The target is a bacterial protein, the cytotoxic translational repressor of a toxin-antitoxin stability system, or possibly one domain of it.

Target sequence: MNWTIKITNKAAKQVDKLPKSAKATLLLLLRDIERNGPSTSGSWKNYGKLKGMIGDKRHCHLMKGKPTYVCCWEVIDKQVKLIEVYYVGTHEKAPY

Starting minibinder sequence: QYVTFRESSWFQLLLRVVESFESSNIKNEKELEEFIDKAAKSAKKYAKELGISEKDAYELIKKVVKKLFERRIEEENQ

Co-folded model of the target and the binder:
Amino acid sequence: MNWTIKITNKAAKQVDKLPKSAKATLLLLLRDIERNGPSTSGSWKNYGKLKGMIGDKRHCHLMKGKPTYVCCWEVIDKQVKLIEVYYVGTHEKAPY
Amino acid sequence: QYVTFRESSWFQLLLRVVESFESSNIKNEKELEEFIDKAAKSAKKYAKELGISEKDAYELIKKVVKKLFERRIEEENQ
């Protein structure tokens, strides 16, 4: 059974503004999370858990270069396999 | 206030392209170019549904498929 990924309305609008290369990477990242779960360190560089935050929050870089784009998600519930993407944007403005 | 990944309109369209590629046995650049050309024929429909230009829809499809191809080649070399 696949993981369910919710995308907040704010994050969805951020996705619309991504460069094409970052959008392509984001699609493949979310597809991998959907199939394999929120832990993607084997397949994805610059994946990590965000320490010091409330909740199980994680991030991954979406493309090389300047600016660096990131996706942030939270693991809401491992039993029902639910994840929420709450930020898609530049590393500089990321909420961490 | 959210949408799910699978029900997002532009992810949903691109997911169909991804699933078609994953079902294929494409292993060389000639077959890859042919696949991209076939997927891009739907670009006009995708552009209308996404509210983006046809060129942007084509380029997004191309980037996604090329990344999938690169992953397949890397996996076969391990």

All structures and outcomes here are computed predictions, not measurements.

## Trial 1: Arg6Asp and Arg71Leu

The binder's loop residue Arg6 forms a salt bridge with target Glu34, close to the like-charged target Arg31. In binder helix 3, Arg71 pairs with target Asp32. Introducing Arg6Asp and Arg71Leu is predicted to lower binding sharply. The variant cannot be placed reliably on the target. Neither replacement can pair with an acid, a plausible cause, though their effects cannot be separated. The starting design remains the incumbent, the best so far.

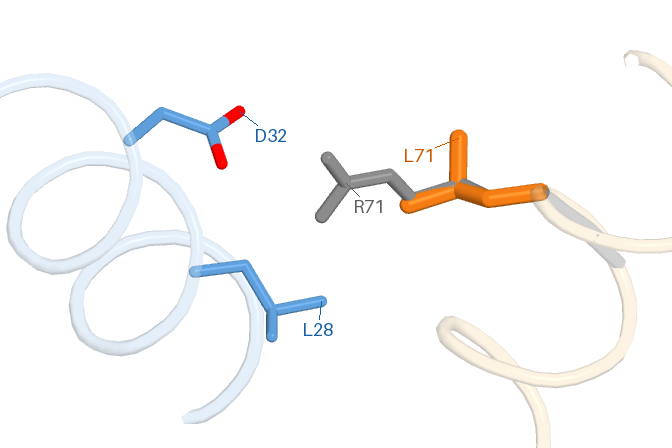
Arg71Leu near target Leu28 and Asp32, with the variant overlaid on the earlier pose (old side chain gray, new orange, target residues blue). Here and below, any dashes link polar atoms that lie close in one sampled model; the text counts only contacts that most of the models share.

## Trial 2: Phe11Leu

Phe11, in binder helix 1, rests against target Ile7, Leu26 and Leu27. The bottom line on Phe11Leu is poorer predicted binding. Leucine retains only the Leu27 contact, which suggests that spanning this hydrophobic patch takes a larger side chain. Phe11 stays.

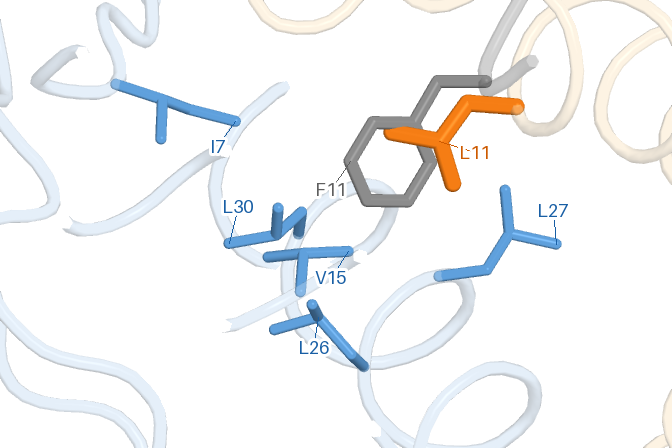
Phe11Leu with target Ile7, Val15, Leu26, Leu27 and Leu30.

## Trial 3: Val3Trp and Phe5Trp

The binder's loop residues Val3 and Phe5 make backbone hydrogen bonds with target strand residues Ile7 and Ile5, respectively. Phe5 also nestles among target Ile5, Leu27, Leu30, Arg31 and Glu34. Carrying Val3Trp and Phe5Trp, the binder is expected to attach less firmly. Its position becomes uncertain, so crowding by either tryptophan is only a possible explanation. Both mutations are dropped.

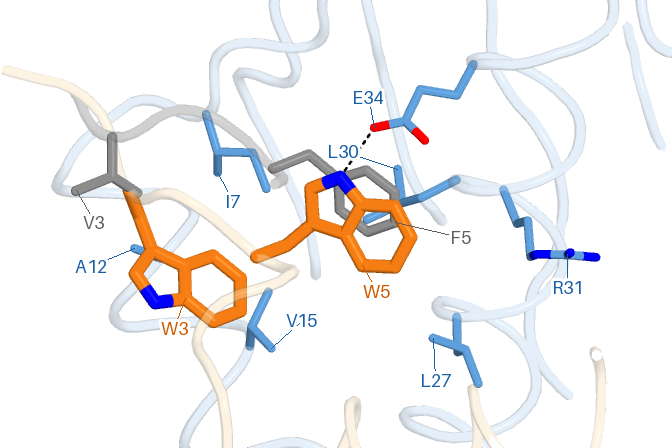
Val3Trp and Phe5Trp with target Ile7, Ala12, Val15, Leu27, Leu30, Arg31 and Glu34.

## Trial 4: Ser8Ile and Gln12Arg

Neither Ser8, in the binder's loop, nor Gln12, in helix 1, touches the target consistently. Under Ser8Ile and Gln12Arg, modelled binding is better. Ile8 grazes target Ile7 and Val15, while Arg12 finds no lasting partner. Elsewhere, binder Lys67 gains a hydrogen bond to target Thr25. Extra hydrophobic contact may help, but neither mutation is tested alone. Both enter the incumbent.

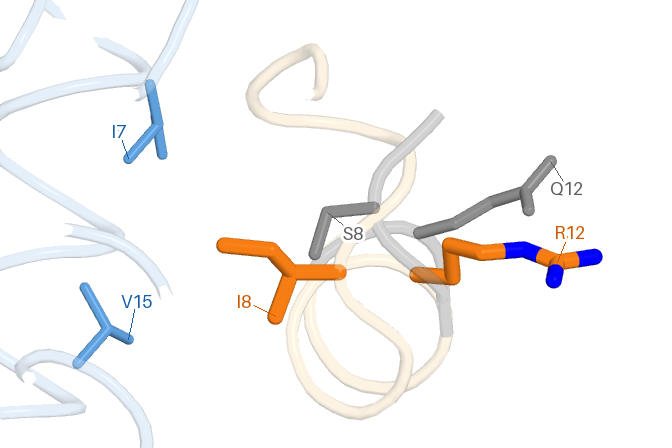
Ser8Ile and Gln12Arg with target Ile7 and Val15.

## Trial 5: Leu60Arg

Leu60, in binder helix 3, lies against target Lys20 and Lys23. After Leu60Arg, the binder is predicted to hold on more loosely than the incumbent does. Arg60 makes no stable contact, and binder Asp56 and Glu59 lose their packing against Lys20. Leucine probably suits the lysines' hydrocarbon stems, whereas arginine brings positive charge to an already positive patch. Leu60 is retained.

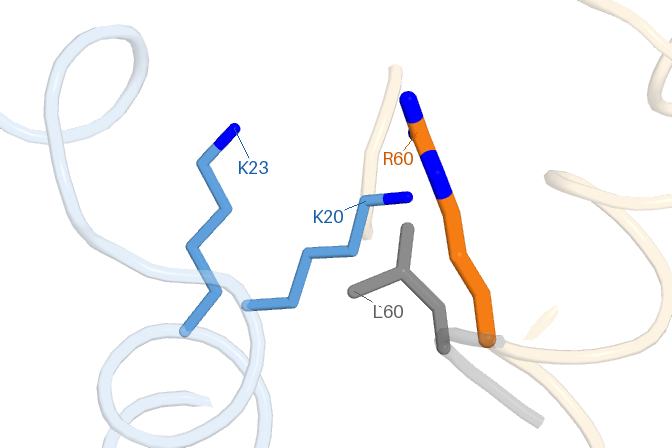
Leu60Arg with target Lys20 and Lys23.

## Trial 6: Arg6Gln

Binder Arg6 still pairs with target Glu34 beside target Arg31. For the Arg6Gln variant, predicted binding persists about unchanged. Gln6 hydrogen-bonds to Glu34, so losing the salt bridge may be offset by this bond and by relief of the repulsion from Arg31. The incumbent keeps Arg6.

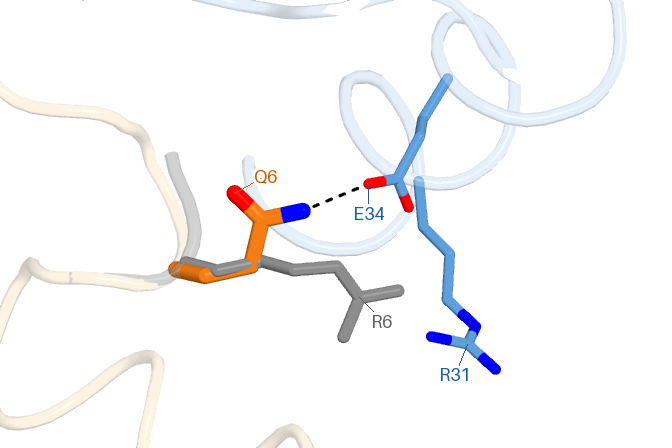
Arg6Gln with target Arg31 and Glu34.

## Trial 7: Val64Phe

Val64, in binder helix 3, contacts target Ala24 and Leu27. Introducing Val64Phe is predicted to weaken binding greatly. The ring touches Ala24 and Leu28, but binder Asp56 and Glu59 lose packing against target Lys20, as does Leu60 against target Lys23. The extra bulk likely keeps the helix from seating closely, and the mutation is discarded.

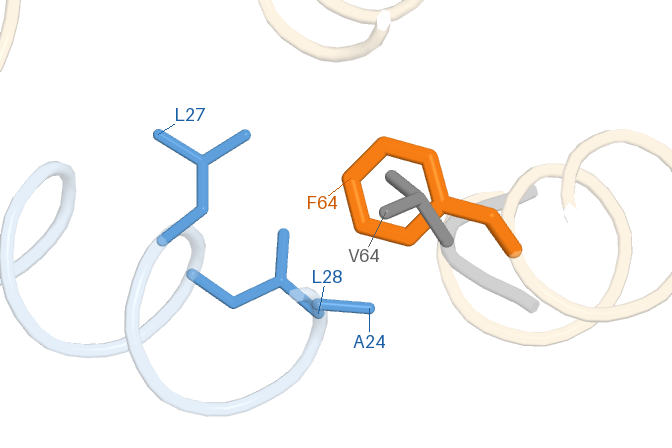
Val64Phe with target Ala24, Leu27 and Leu28.

## Trial 8: Lys67Leu

Lys67, in binder helix 3, lies across target Ala24, Thr25 and Leu28 and hydrogen-bonds to Thr25. The bottom line on Lys67Leu is improved predicted binding. Leucine gives up Thr25 but keeps Ala24 and Leu28. New hydrogen bonds join binder Trp10 to target Asp16 and binder Lys63 to target Ser21. This largely nonpolar surface seems to prefer an uncharged, hydrophobic partner. Leu67 joins the incumbent.

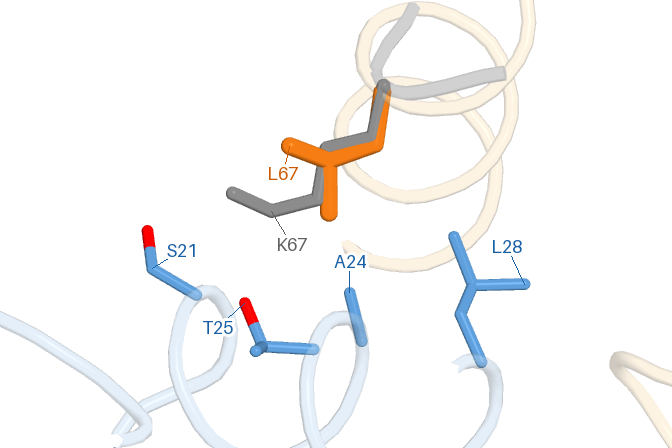
Lys67Leu with target Ser21, Ala24, Thr25 and Leu28.

## Trial 9: Phe5Ile and Glu19Arg

Binder Phe5 now touches target Ile5, Ile7, Leu30 and Glu34, while Glu19, in helix 1, just brushes target Arg31. Carrying Phe5Ile and Glu19Arg, the binder is expected to attach far less firmly. Isoleucine preserves the backbone hydrogen bond but no longer reaches Glu34, and Arg19 puts positive charge beside Arg31. Reduced packing, repulsion or both could be responsible. Neither mutation is kept.

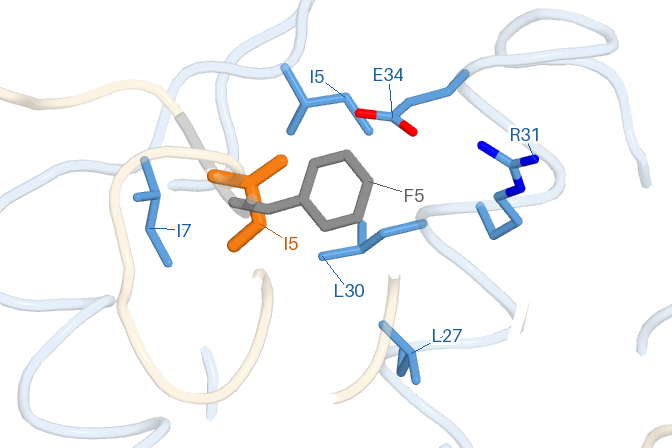
Phe5Ile with target Ile5, Ile7, Leu27, Leu30, Arg31 and Glu34.

## Trial 10: Leu14Gln

Leu14, in binder helix 1, leans on target Leu27. Under Leu14Gln, modelled binding is much worse. Glutamine still touches Leu27, so the contacts alone do not explain the drop. A polar amide is probably a poor substitute for leucine against this greasy side chain. Leu14 stays.

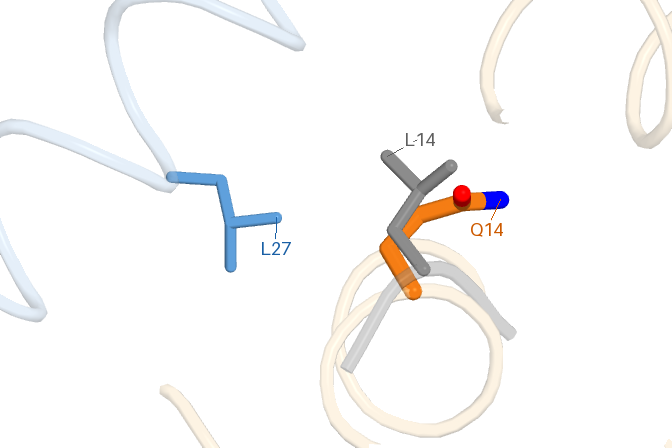
Leu14Gln with target Leu27.

## Trial 11: Glu59Met and Leu60Glu

In binder helix 3, Glu59 forms a salt bridge with target Lys20, and Leu60 contacts target Lys20 and Lys23. After Glu59Met and Leu60Glu, the binder is predicted to hold on far more loosely than the incumbent does. Met59 touches Lys20 without pairing charges, Glu60 gains a salt bridge to Lys23, and the hydrogen bonds to target Asp16 and Ser21 disappear. The new ion pair apparently cannot repay these losses and the removal of leucine. Both mutations are set aside.

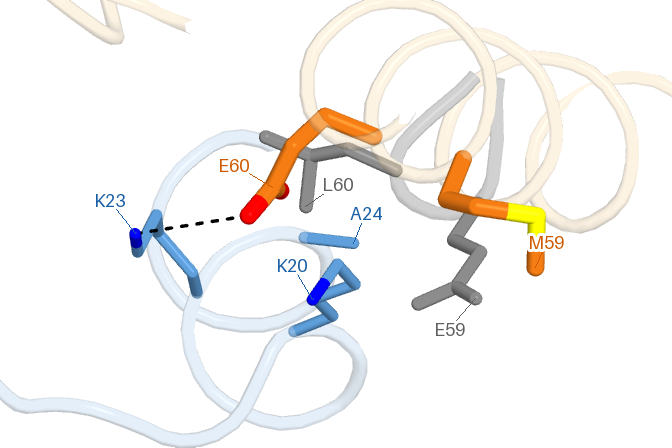
Glu59Met and Leu60Glu with target Lys20, Lys23 and Ala24.

## Trial 12: Lys63Tyr and Leu68Met

On the same binder helix, Lys63 touches target Lys20 and hydrogen-bonds to target Ser21, while Leu68 meets target Leu28. For the Lys63Tyr and Leu68Met variant, predicted binding deteriorates sharply. Both replacements keep their neighbors, but the bonds to target Ser21 and Asp16 vanish, and binder Leu67 leaves target Ala24. Either mutation might disturb the helix's fit. The incumbent stands.

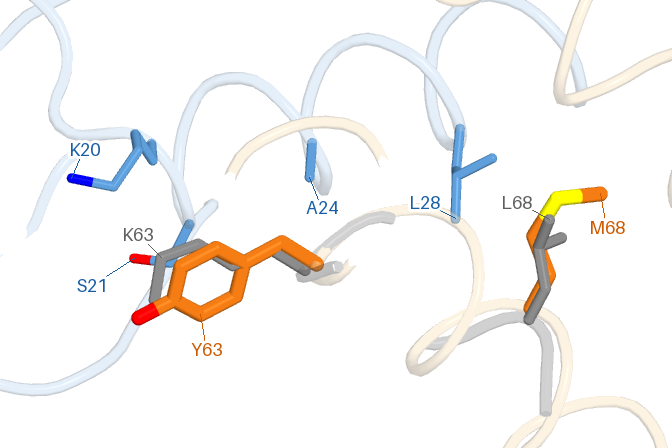
Lys63Tyr and Leu68Met with target Lys20, Ser21, Ala24 and Leu28.

## Trial 13: Trp10Val

Trp10, in binder helix 1, hydrogen-bonds to target Asp16 and rests on target Lys23. Introducing Trp10Val is predicted to raise binding. Valine only skims target Val15 and Lys23, and binder Gln1 loses its backbone bond to target Asn9. However, binder Ile8 now packs against target Ile7 and Ala12, and binder Leu15 against target Arg31. Removing the bulky ring may let these neighbors settle closer. Val10 is carried forward.

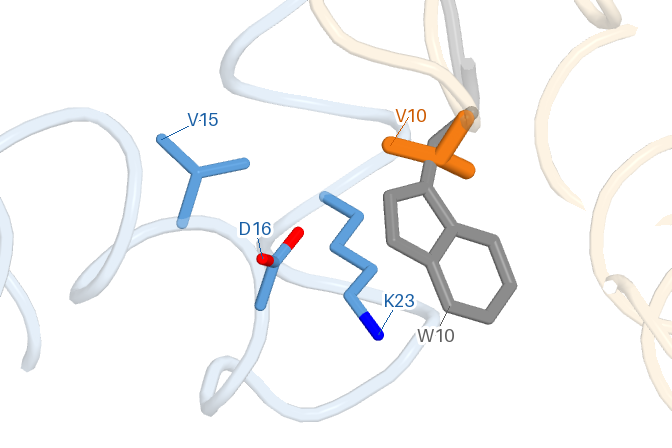
Trp10Val with target Val15, Asp16 and Lys23.

## Trial 14: Phe11Leu and Glu34Lys

Binder Phe11 now covers target Val15, Leu26 and Leu27. The binder's own Glu34, in helix 2, has no regular target partner. The bottom line on Phe11Leu with Glu34Lys is much poorer predicted binding. Leu11 misses Leu26, and Lys34 makes no lasting contact. Trial 2 suggests that losing the ring contributes, although the charge reversal may also matter. Neither is adopted.

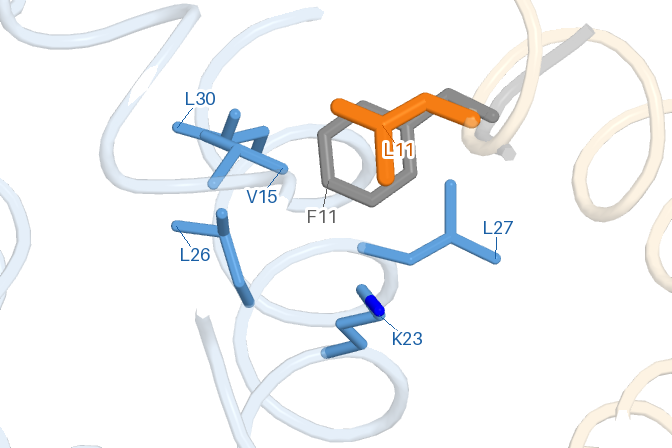
Phe11Leu with target Val15, Lys23, Leu26, Leu27 and Leu30.

## Trial 15: Leu14Ala

Binder Leu14 continues to rest on target Leu27. Carrying Leu14Ala, the binder is expected to attach much less firmly. Alanine scarcely reaches Leu27, and binder Ile8 loses its packing against target Ile7, Ala12 and Val15. Together with the glutamine result, this suggests that the position needs both size and hydrophobicity. Leu14 remains.

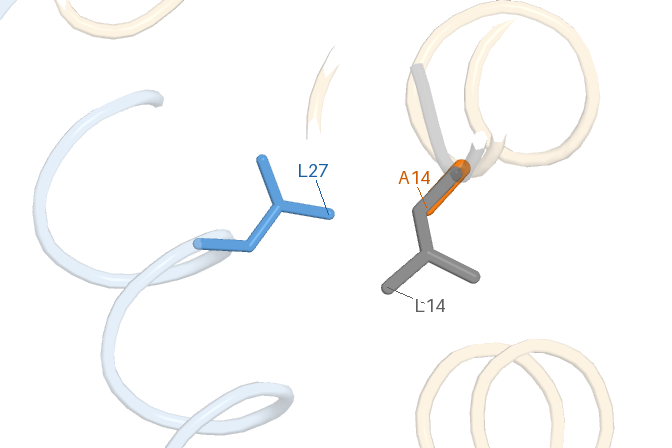
Leu14Ala with target Leu27.

## Trial 16: Leu60Lys

Binder Leu60 still lies against target Lys20 and Lys23. Under Leu60Lys, modelled binding is far worse. Lys60 loses that packing and places its charge near Lys23, while binder Ile8 and Leu15 also shed contacts. As with arginine, repulsion and lost hydrophobic contact are the likely causes. The incumbent is unchanged.

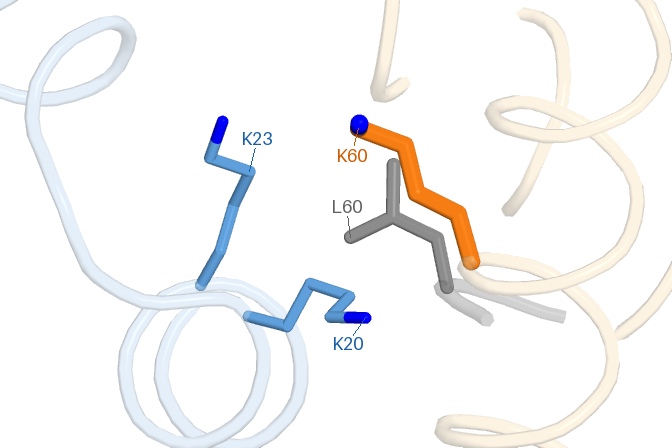
Leu60Lys with target Lys20 and Lys23.

## Trial 17: Val18Tyr and Leu60Trp

Val18, in binder helix 1, touches target Arg31, and binder Leu60 meets target Lys20 and Lys23. After Val18Tyr and Leu60Trp, the binder is predicted to hold on much more loosely than the incumbent does. Tyr18 extends to target Leu27 and Leu28, and Trp60 keeps both lysines. Yet binder Glu59 loses its salt bridge to Lys20, and binder Phe5 leaves Leu27. One or both rings may be too large for the site. Both are dropped.

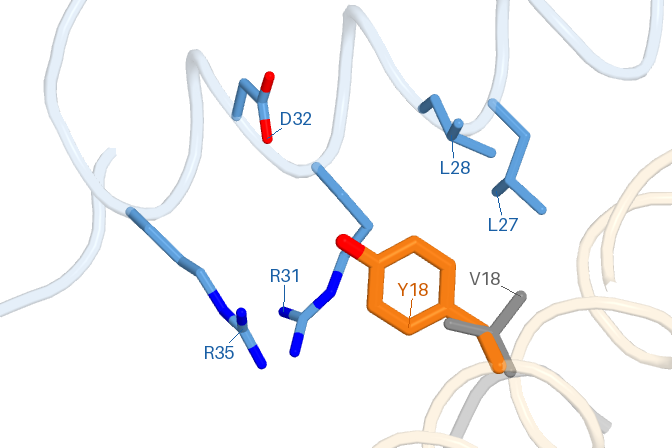
Val18Tyr with target Leu27, Leu28, Arg31, Asp32 and Arg35.

## Trial 18: Leu15Ser

Leu15, in binder helix 1, presses against target Leu27 and Arg31. For the Leu15Ser variant, predicted binding deteriorates. Serine makes only glancing contact with either, and is probably too short and polar to cover Leu27 and the arginine's stem. Leu15 is kept.

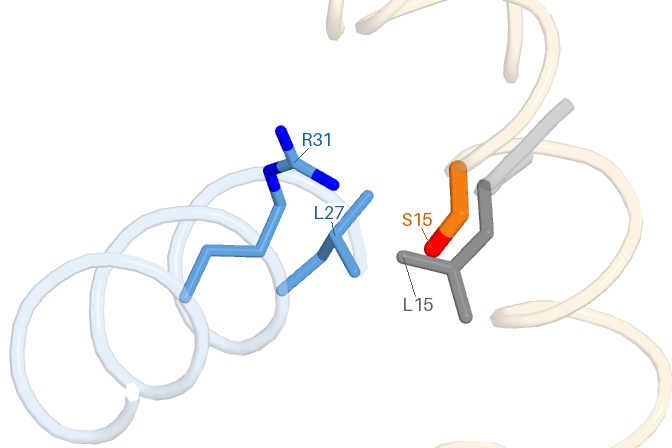
Leu15Ser with target Leu27 and Arg31.

## The resulting design

The best design overall comes from trial 13 and carries Ser8Ile, Trp10Val, Gln12Arg and Lys67Leu. Its interface is confidently modelled, and its predicted binding is far better than that of the starting design.

Final sequence: QYVTFREISVFRLLLRVVESFESSNIKNEKELEEFIDKAAKSAKKYAKELGISEKDAYELIKKVVKLLFERRIEEENQ

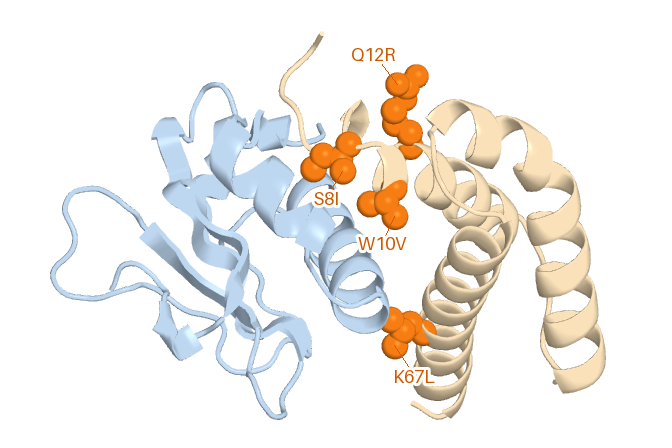
The whole final complex, with the target pale blue, the binder pale orange and side chains that differ from the start as orange spheres.

## What this target wants

The predictions favor close-fitting hydrophobic side chains around target Ala24, Leu26, Leu27 and Leu28. On the binder, that means phenylalanine at 11, leucines at 14, 15 and 67, and a compact valine at 64, with Leu68 alongside. Leucine is also preferred at binder position 60, against the stems of target Lys20 and Lys23. In the binder's loop, Val3 and Phe5 bond to the target strand's backbone, while Phe5 and Ile8 add nonpolar packing. Valine beats tryptophan at binder position 10.

Around this core, the favored design matches the target's charges: binder Asp56 and Glu59 with target Lys20, binder Glu22 with target Arg31 and Arg35, and binder Arg71 with target Asp32. These pairs are not tested individually. Facing target Glu34, binder position 6 accepts arginine or glutamine.

The predictions argue against shrinking binder residue 11, small or polar residues at 14 and 15, positive charge at 60 and a bulky ring at 64. They favor a snug overall fit over any one added contact or salt bridge.